Target, DUF1491 domain-containing protein from a Rhodospirillaceae bacterium: MAIDRLKTSIWIQAQTRICGLAHIPIFVVKKGDPDAGVVLLKVSSMDGLCRLYSQIRDPSGALAWSQSASGGNRLNDADADAYIEKQKKYDPDIWVVEVEDPNGLYQLDGKEM
Starting design, a nanobody: QVQLQESGGGLVQAGGSLRLSCAASGRTYRVQTMGWFRQAPGKEREFVTAIDDIFGRINYADSVKGRFTISRDNAKNTAYLQMNSLKPEDTAVYYCAGSHIGASPTESNYAYWGQGTQVTVSS

Computed backbone of the complex, before any changes:
Amino acid sequence: MAIDRLKTSIWIQAQTRICGLAHIPIFVVKKGDPDAGVVLLKVSSMDGLCRLYSQIRDPSGALAWSQSASGGNRLNDADADAYIEKQKKYDPDIWVVEVEDPNGLYQLDGKEM
Amino acid sequence: QVQLQESGGGLVQAGGSLRLSCAASGRTYRVQTMGWFRQAPGKEREFVTAIDDIFGRINYADSVKGRFTISRDNAKNTAYLQMNSLKPEDTAVYYCAGSHIGASPTESNYAYWGQGTQVTVSS
Repeated sequence: MAIDRLKTSIWIQAQTRICGLAHIPIFVVKKGDPDAGVVLLKVSSMDGLCRLYSQIRDPSGALAWSQSASGGNRLNDADADAYIEKQKKYDPDIWVVEVEDPNGLYQLDGKEM
Repeated sequence: QVQLQESGGGLVQAGGSLRLSCAASGRTYRVQTMGWFRQAPGKEREFVTAIDDIFGRINYADSVKGRFTISRDNAKNTAYLQMNSLKPEDTAVYYCAGSHIGASPTESNYAYWGQGTQVTVSS
């Protein structure tokens, strides 16, 4: 039995509980494959800017995150949404999750690479 | 803008049943959790139950477990509360509430509220 990685739906369910307890609004904007779907995470500062994180795995197979789609910079919402729409076409199994975090309280689950 | 509209409240004898409905309209994508709170005269508003539209997760307050059942019709953006084995202490105004996915069972986690519907259980 392979047990060294959470199914994506289970990981997202855990994130929604953590955010609920911390009073951080979180939304599943698009459902993906519940087993192995990749997560694209938009963290909005609620000032017209956001960060996009693409779920990746580090060399050990652990969950990690990359901002390489934006070169590590914040984006405006229009550019972020355009990128998200392109990724949804490329991989229809992707999950899209949005967090509203004007106070910078949200903590990524995994290292940023 | 989200509007929540309750229906189904009324007067019922102890041991009886009622079914409440809550229809969401407007920007319904912002209501991924729907549920009910209730407020009896002179008491704080308290959590009753909630359900999410993504994973179907359900919470019940201990006082209603086994007697109340929540369900959701996502195509209609409507939640239903079946209340069985009603007791006089269930008498309250029942408020539909809506929030983001994963909202905890606290009032402050809910952004959208209905007007309330009265449920009165007579002995």

Residues were numbered sequentially along each chain as shown. These structures and binding outcomes were all computed from predicted interfaces; nobody has measured whether any of these designs binds.

The nanobody met the target across two neighboring patches. One was greasy: target Ile12, Ile26, Phe27, Val28 and Trp95. The other was polar or charged: target Gln13, Thr16, Arg17, His23, Lys31, Glu98 and Glu100.

In the starting design, binder Arg30 and Gln32 in CDR1 both packed on target Phe27. Ile54, Phe55 and Arg57 in CDR2 covered the stretch from target Ser9 to Thr16, along with Val28, Lys31 and Trp95. His100, Ile101 and Asn109 in CDR3 reached target residues from Thr16 to Phe27. This was the first running best, and each design below was compared with the running best of its moment.

## Design 1: Ile54 to Phe, Ser104 to Ala

Binder Ile54 packed on target Val28 and Lys31, and its backbone hydrogen-bonded to Lys31. Binder Ser104 only grazed target Gly20 and Leu21. Both were mutated together.

Predicted affinity fell sharply, and the running best stayed as it was. The model could no longer place the nanobody with confidence, so there were no new contacts to read. Phe is bulkier than Ile, which may have suited the space beside Val28 and Lys31 poorly.

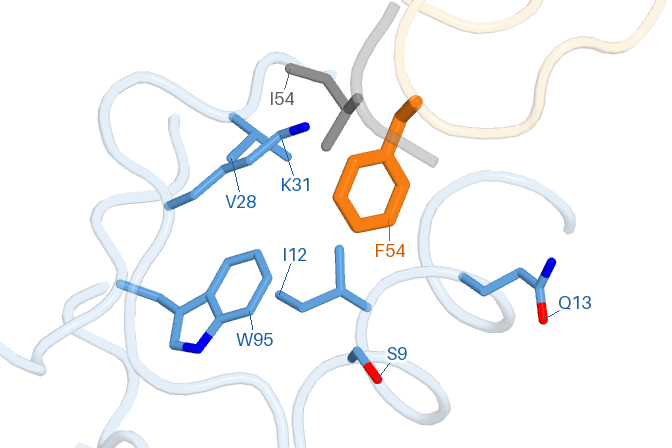
Ile54 to Phe, with the old side chain in gray, the new one in orange and target residues, including Val28, Lys31 and Trp95, in blue. Dashes in these pictures mark polar contacts in a single prediction; a bond that most other predictions lack is treated as absent in the text.

## Design 2: Gln32 to Phe, Ile54 to Leu

Binder Gln32 packed on target Phe27, and its side chain hydrogen-bonded to the backbone of Val28. Ile54, still in its original state, held Val28 and Lys31.

This design was far less likely to bind, by the model, and was dropped. Again no reliable placement emerged. Phe cannot form the hydrogen bond that Gln32 made, a plausible part of the loss, though the Leu mutation came with it.

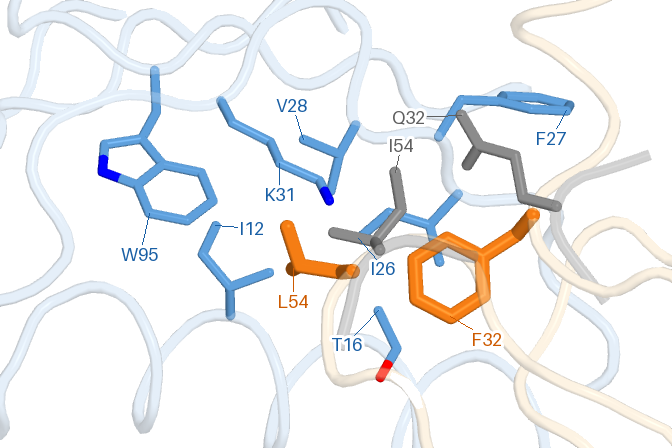
Gln32 to Phe and Ile54 to Leu, near target Phe27, Val28 and Lys31.

## Design 3: Arg30 to Lys, Gly102 to Gln

Binder Arg30 packed on target Phe27 and formed a salt bridge with Glu100. Binder Gly102 lightly touched target Thr16 and Gly20.

The design underperformed the running best by a wide margin in silico, so neither mutation was kept. The interface was not predicted with confidence. Lys keeps the positive charge, so charge alone does not explain the result; the added bulk of Gln at a glycine position may have mattered.

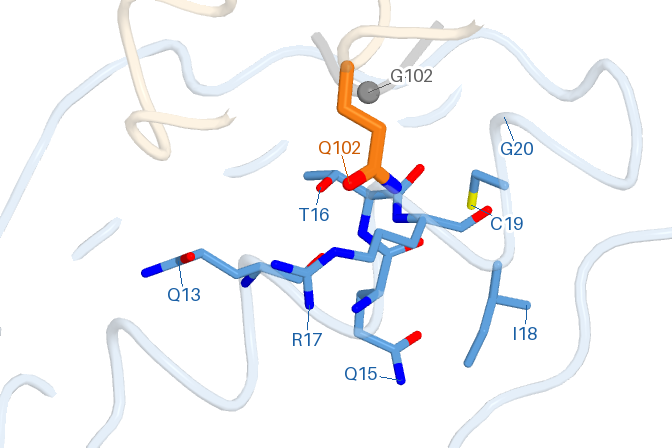
Gly102 to Gln, laid onto the earlier design's pose, near target Thr16 and Gly20.

## Design 4: Phe55 to Ile, Ser108 to Arg

Binder Phe55 packed on target Ser9, Ile12, Gln13 and Trp95. Binder Ser108 made slight contact with target His23.

Predicted affinity was much lower, and the running best held. The model gave no dependable arrangement for the pair. Ile is greasy but smaller than Phe and has no aromatic ring, so it probably covered this patch less well.

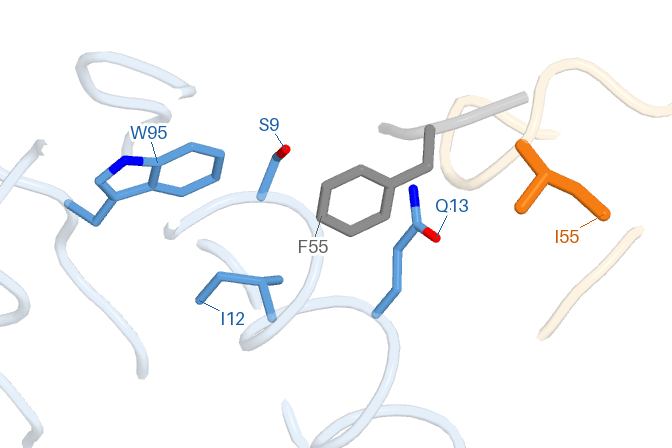
Phe55 to Ile, near target Ser9, Ile12, Gln13 and Trp95.

## Design 5: Tyr29 to Asn, Asp53 to Asn

Binder Tyr29 made only marginal contact with target Phe27, and binder Asp53 had no steady contact with the target at all.

This design outperformed the running best in silico and replaced it, carrying both mutations forward. Asn29 still only brushed Phe27, and Asn53 still touched nothing steadily. The visible change was at binder Arg30, which gained a salt bridge with target Glu98 beside the one with Glu100. That extra charge pairing may have helped, but the two mutations were not separated.

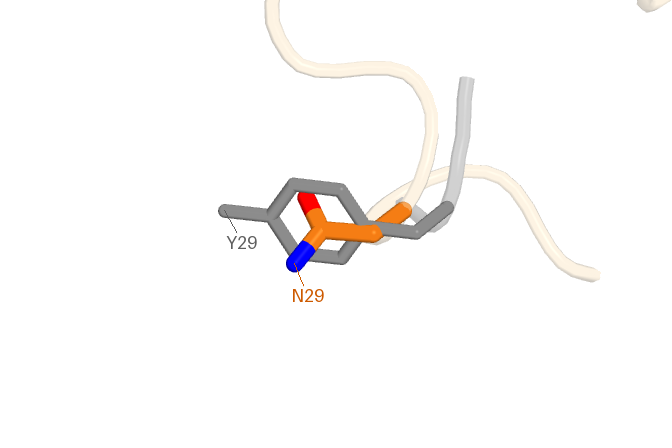
Tyr29 to Asn, where no target residue is close enough to be drawn.

## Design 6: Ile54 to Leu, Phe55 to Ile

Here two neighboring CDR2 residues changed at once: Ile54, on target Val28 and Lys31, and Phe55, on target Ser9, Ile12, Gln13 and Trp95.

By the model, binding became far less likely, and the mutations were discarded. No trustworthy pose was returned. Both replacements were still greasy, so greasiness alone was apparently not enough; side-chain size and shape may have counted too.

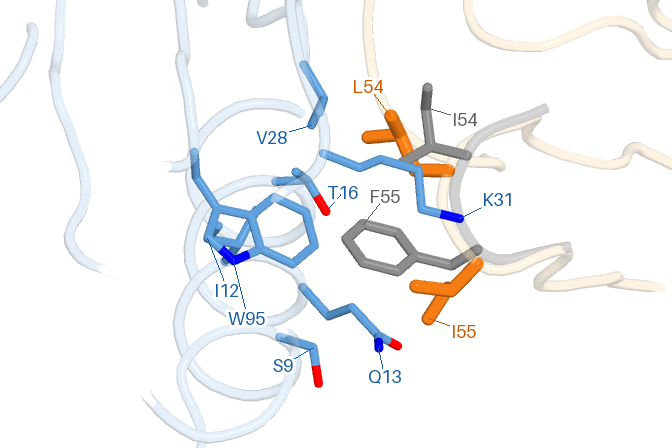
Ile54 to Leu and Phe55 to Ile, laid onto the earlier design's pose, near target Ile12, Val28, Lys31 and Trp95.

## Design 7: Phe55 to Asp, Arg57 to Lys

Phe55 was mutated again, this time together with binder Arg57. The Arg57 side chain hydrogen-bonded to target Thr16 and to the backbone of Gln13, and packed on Gln13, while sitting near the like-charged target Arg17.

Predicted affinity dropped steeply, leaving the running best in place. The binding mode could not be assigned confidently. Asp puts a negative charge where an aromatic ring had faced target Ile12 and Trp95, a likely poor match.

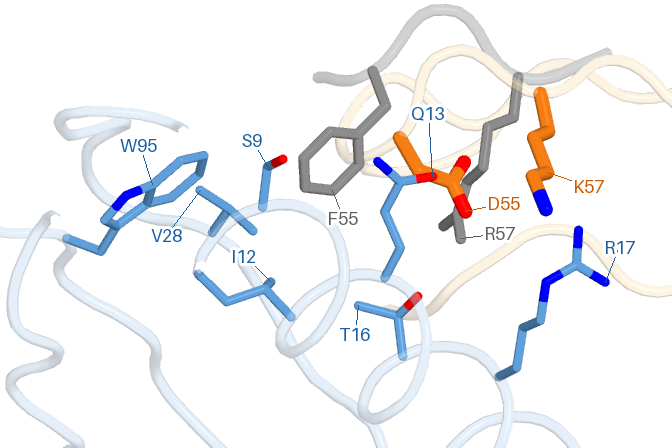
Phe55 to Asp and Arg57 to Lys, laid onto the earlier design's pose, near target Ile12, Gln13, Thr16 and Trp95.

## Design 8: Ser108 to Ala, Asn109 to Gly

Binder Ser108 skimmed target His23. The side chain of binder Asn109 hydrogen-bonded to His23 and to the backbone of Gly20.

The new design was more likely to bind, by the model, and became the running best with both mutations. Ala108 and Gly109 each made only light contact with His23, so Asn109's hydrogen bonds were gone. Binder Ser104, however, gained a side-chain hydrogen bond to the backbone of Gly20, which may have made up for part of that loss. The contacts do not fully account for the gain.

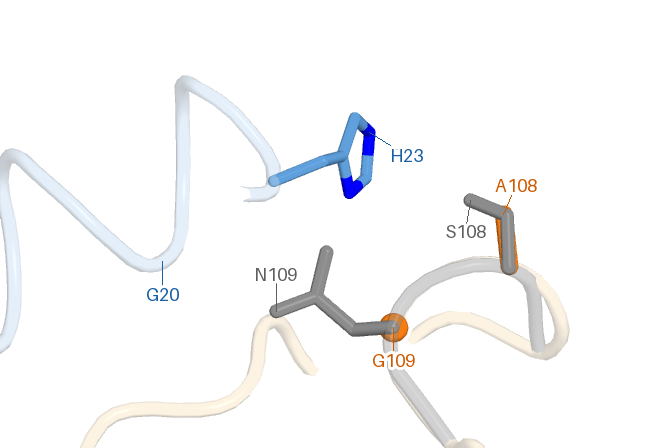
Ser108 to Ala and Asn109 to Gly, near target Gly20 and His23.

## Design 9: Arg57 to Asp, His100 to Val

In the running best, Arg57 packed on target Gln13 and hydrogen-bonded to Thr16, still close to Arg17. Binder His100 packed on target Pro25, Ile26 and Phe27.

The result was a large fall in predicted affinity, and neither mutation survived. The model lost its confident placement. Both new side chains are shorter than the old ones, so they may have reached less of the target.

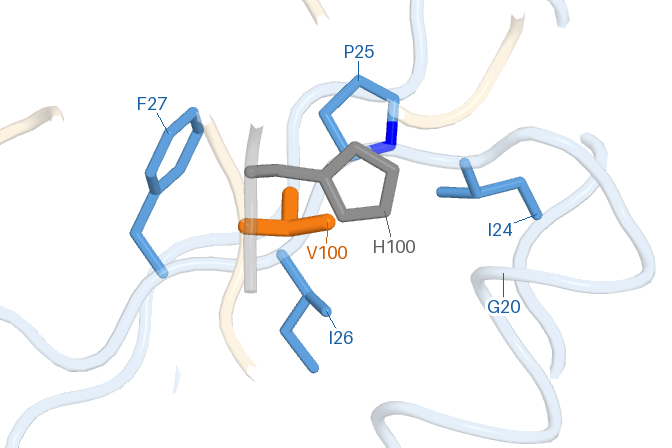
His100 to Val, near target Pro25, Ile26 and Phe27.

## Design 10: Ile54 to Leu, His100 to Met

Leu returned at position 54, where Ile held target Val28 and Lys31. Met replaced His100, which lay on target Pro25, Ile26 and Phe27.

This design did far worse than the running best in silico and went no further. Once more, no interface could be read with confidence. Met is greasy and long but lacks the aromatic ring of His, which may have been useful beside Pro25 and Phe27.

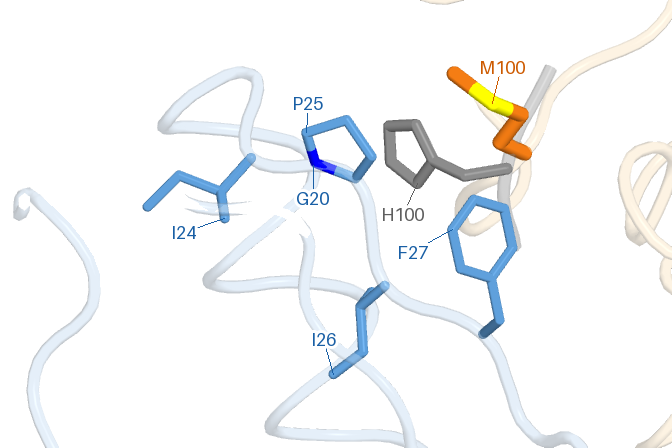
His100 to Met, near target Pro25, Ile26 and Phe27.

## Design 11: Ser99 to Gly, Ile101 to Val

Binder Ser99 had no steady target contact. Binder Ile101 packed on target Thr16, Ile26 and Phe27, and shared a backbone-to-backbone hydrogen bond with Ile26.

Predicted affinity increased, and both mutations entered the running best. Val101 kept every contact of Ile101. Elsewhere, Phe55 now also packed on target Val28, and His100 gained a side-chain hydrogen bond to the backbone of Ile26, while Ser104 lost its bond to Gly20. The slightly smaller Val may have let the neighboring residues settle closer, though Gly99 could have contributed.

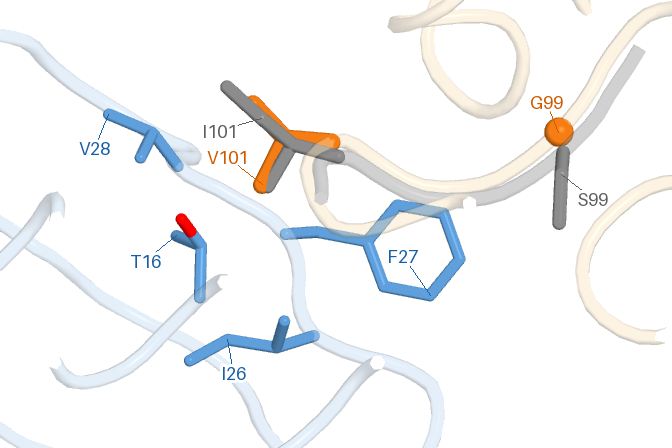
Ser99 to Gly and Ile101 to Val, near target Thr16, Ile26, Phe27 and Val28.

## Design 12: Val101 to Phe, Ala108 to Ser

Val101 packed on target Thr16, Ile26 and Phe27. Ala108, now in fuller contact, packed on target His23.

Predicted affinity was far lower, and the running best was unchanged. Phe101 kept its backbone bond to Ile26 but packed on Ile12, Thr16 and Val28 instead of Ile26 and Phe27. Phe55 lost Val28. Ser108 gained a hydrogen bond to His23, which did not rescue the design. The large ring at 101 probably crowded its surroundings.

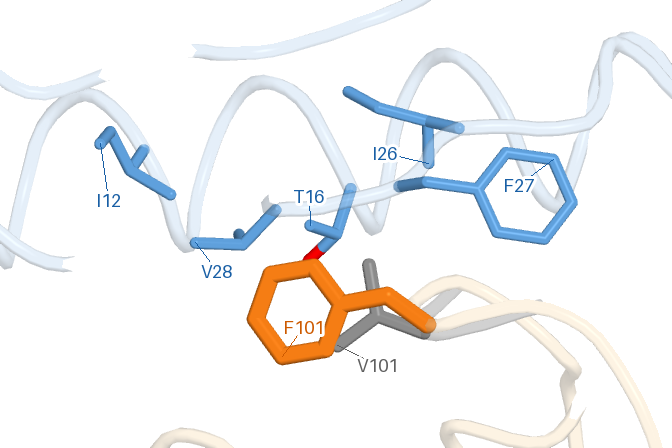
Val101 to Phe, near target Ile12, Thr16, Ile26, Phe27 and Val28.

## Design 13: His100 to Tyr, Val101 to Met

His100 packed on target Pro25, Ile26 and Phe27 and hydrogen-bonded to the backbone of Ile26. Val101 beside it packed on Thr16, Ile26 and Phe27.

The model rated this design much less likely to bind, and it was set aside. Tyr100 packed on His23, Pro25 and Phe27 but lost both its packing on Ile26 and the hydrogen bond there. Met101 kept its backbone bond and lost Phe27, and Phe55 again lost Val28. Both new side chains are larger, which may have disturbed a close fit.

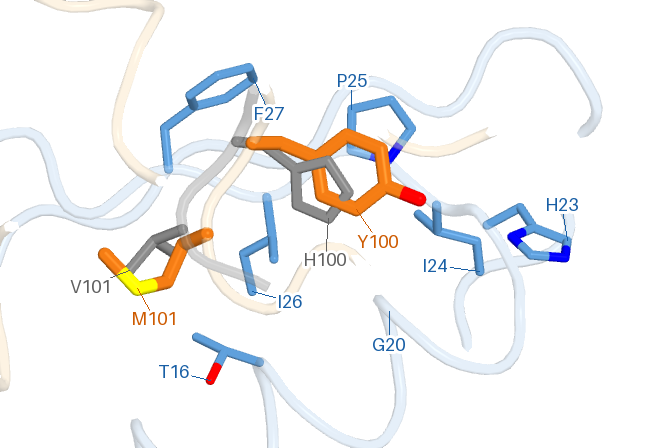
His100 to Tyr and Val101 to Met, near target Thr16, His23, Pro25, Ile26 and Phe27.

## Design 14: Arg30 to Pro, Val101 to Phe

Arg30 packed on target Phe27 with salt bridges to Glu98 and Glu100. Val101 was again replaced by Phe.

In silico, the design trailed the running best badly, so Arg30 and Val101 stayed. It yielded no confident interface. Pro carries no charge and cannot form either salt bridge, a probable cost alongside the Phe mutation.

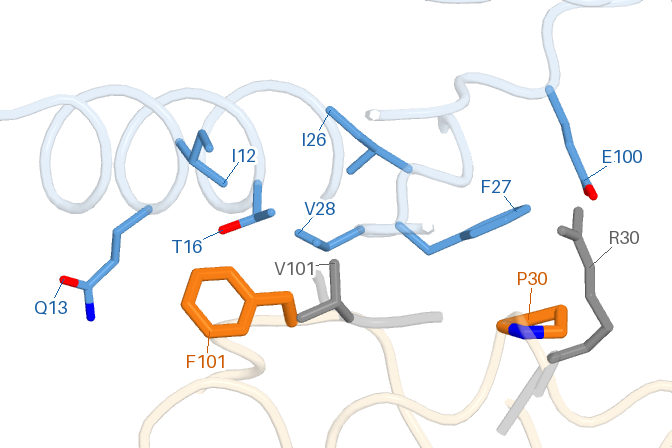
Arg30 to Pro and Val101 to Phe, near target Thr16, Ile26, Phe27 and Glu100.

## Design 15: Phe55 to Tyr, Arg57 to Lys

Phe55 now packed on target Ser9, Ile12, Gln13, Val28 and Trp95, and Arg57 on Gln13 with its hydrogen bond to Thr16.

This design was less likely to bind, by the model, though the drop was less severe than many before it; the running best remained. Tyr55 kept only Gln13, and Lys57 had no steady contact. Ile54 stopped packing on Lys31, and Val101 on Phe27. Tyr's added hydroxyl may have been unwelcome in so greasy a patch.

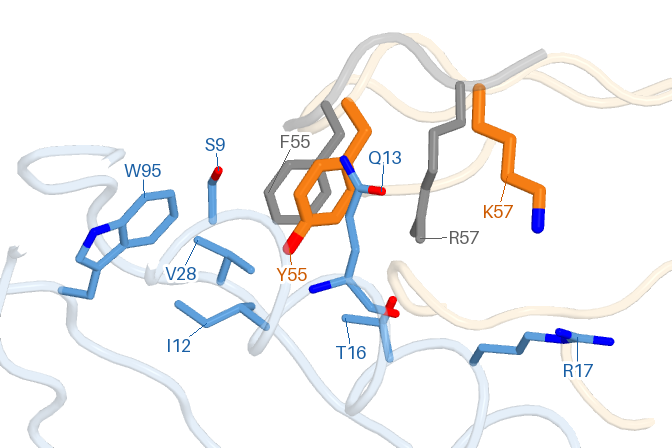
Phe55 to Tyr and Arg57 to Lys, near target Ile12, Gln13, Thr16, Val28 and Trp95.

## Design 16: Arg30 to Leu, Arg57 to Gly

Two arginines changed together: Arg30, bridged to target Glu98 and Glu100, and Arg57, on target Gln13 and Thr16.

Predicted affinity decreased greatly, and both arginines were retained. Leu30 barely met Phe27, Gly57 held nothing steadily, and His100 lost its hydrogen bond to Ile26. An uncharged Leu cannot pair with the two glutamates, which likely hurt.

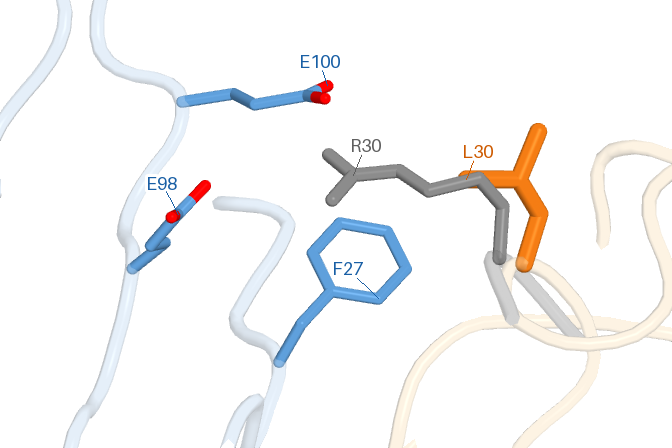
Arg30 to Leu, near target Phe27, Glu98 and Glu100.

## Design 17: Gly102 to Tyr, Ala108 to Ser

Binder Gly102 lightly touched target Thr16, Gly20 and Ile26, while Ala108 packed on target His23.

The design underperformed in silico, by a plain rather than a large margin, and was not adopted. Tyr102 packed on Arg17 and Gly20, and Ser108 made weaker contact with His23. Arg57 also moved out of range of the like-charged Arg17. Since Tyr added packing, the contacts do not clearly explain the drop.

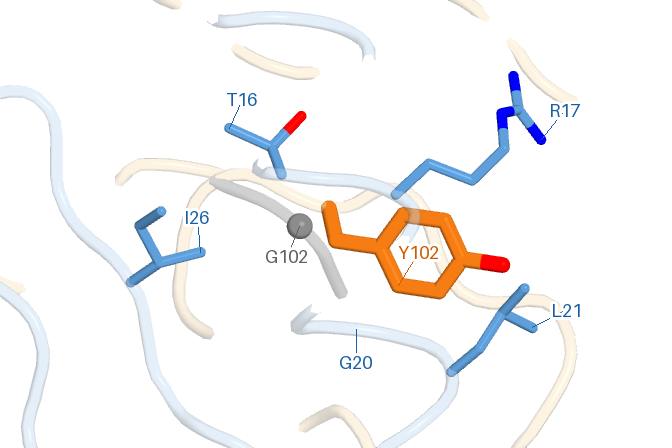
Gly102 to Tyr, near target Thr16, Arg17, Gly20 and Ile26.

## The best design

The overall best was the running best set by design 11, with Asn29, Asn53, Gly99, Val101, Ala108 and Gly109. Its predicted affinity was far higher than that of the starting design.

Final design: QVQLQESGGGLVQAGGSLRLSCAASGRTNRVQTMGWFRQAPGKEREFVTAIDNIFGRINYADSVKGRFTISRDNAKNTAYLQMNSLKPEDTAVYYCAGGHVGASPTEAGYAYWGQGTQVTVSS

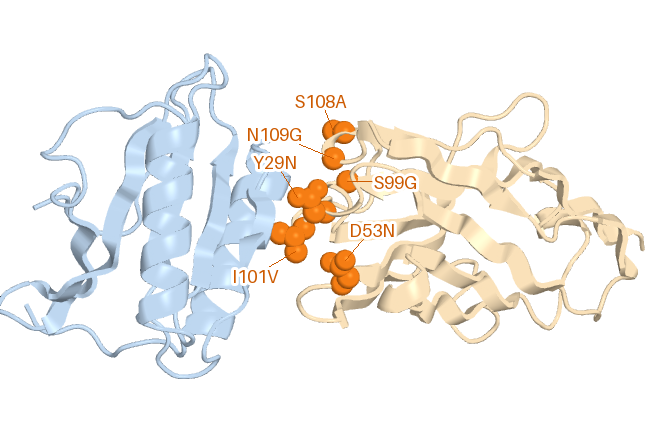
The whole final complex, with the target in pale blue, the binder in pale orange and the side chains that differ from the start as orange spheres.

## What this target wants from a binder

The predictions favored a large, purely greasy aromatic at binder position 55, against target Ile12, Val28 and Trp95; Ile, Asp and Tyr all came with losses. They favored Ile at 54, where Phe and Leu did poorly, and a compact Val at 101, where Phe and Met did. At 100, His outlasted Val, Met and Tyr.

Among polar positions, Arg30 suited target Glu98 and Glu100, and even Lys was part of a losing design. Arg57, reaching Gln13 and Thr16, was also best left alone despite its closeness to Arg17. Gln32 was tested only once, but its hydrogen bond to Val28 seemed worth keeping.

At the edges, small residues fared well: Gly102 beat Gln and Tyr, and Ala108 with Gly109 came with a gain. The features to avoid were extra bulk at 101 and 102, charge at 55, and lost charge at 30. Every design changed two residues at once, so each of these lessons is a lean in the predictions, not an isolated effect.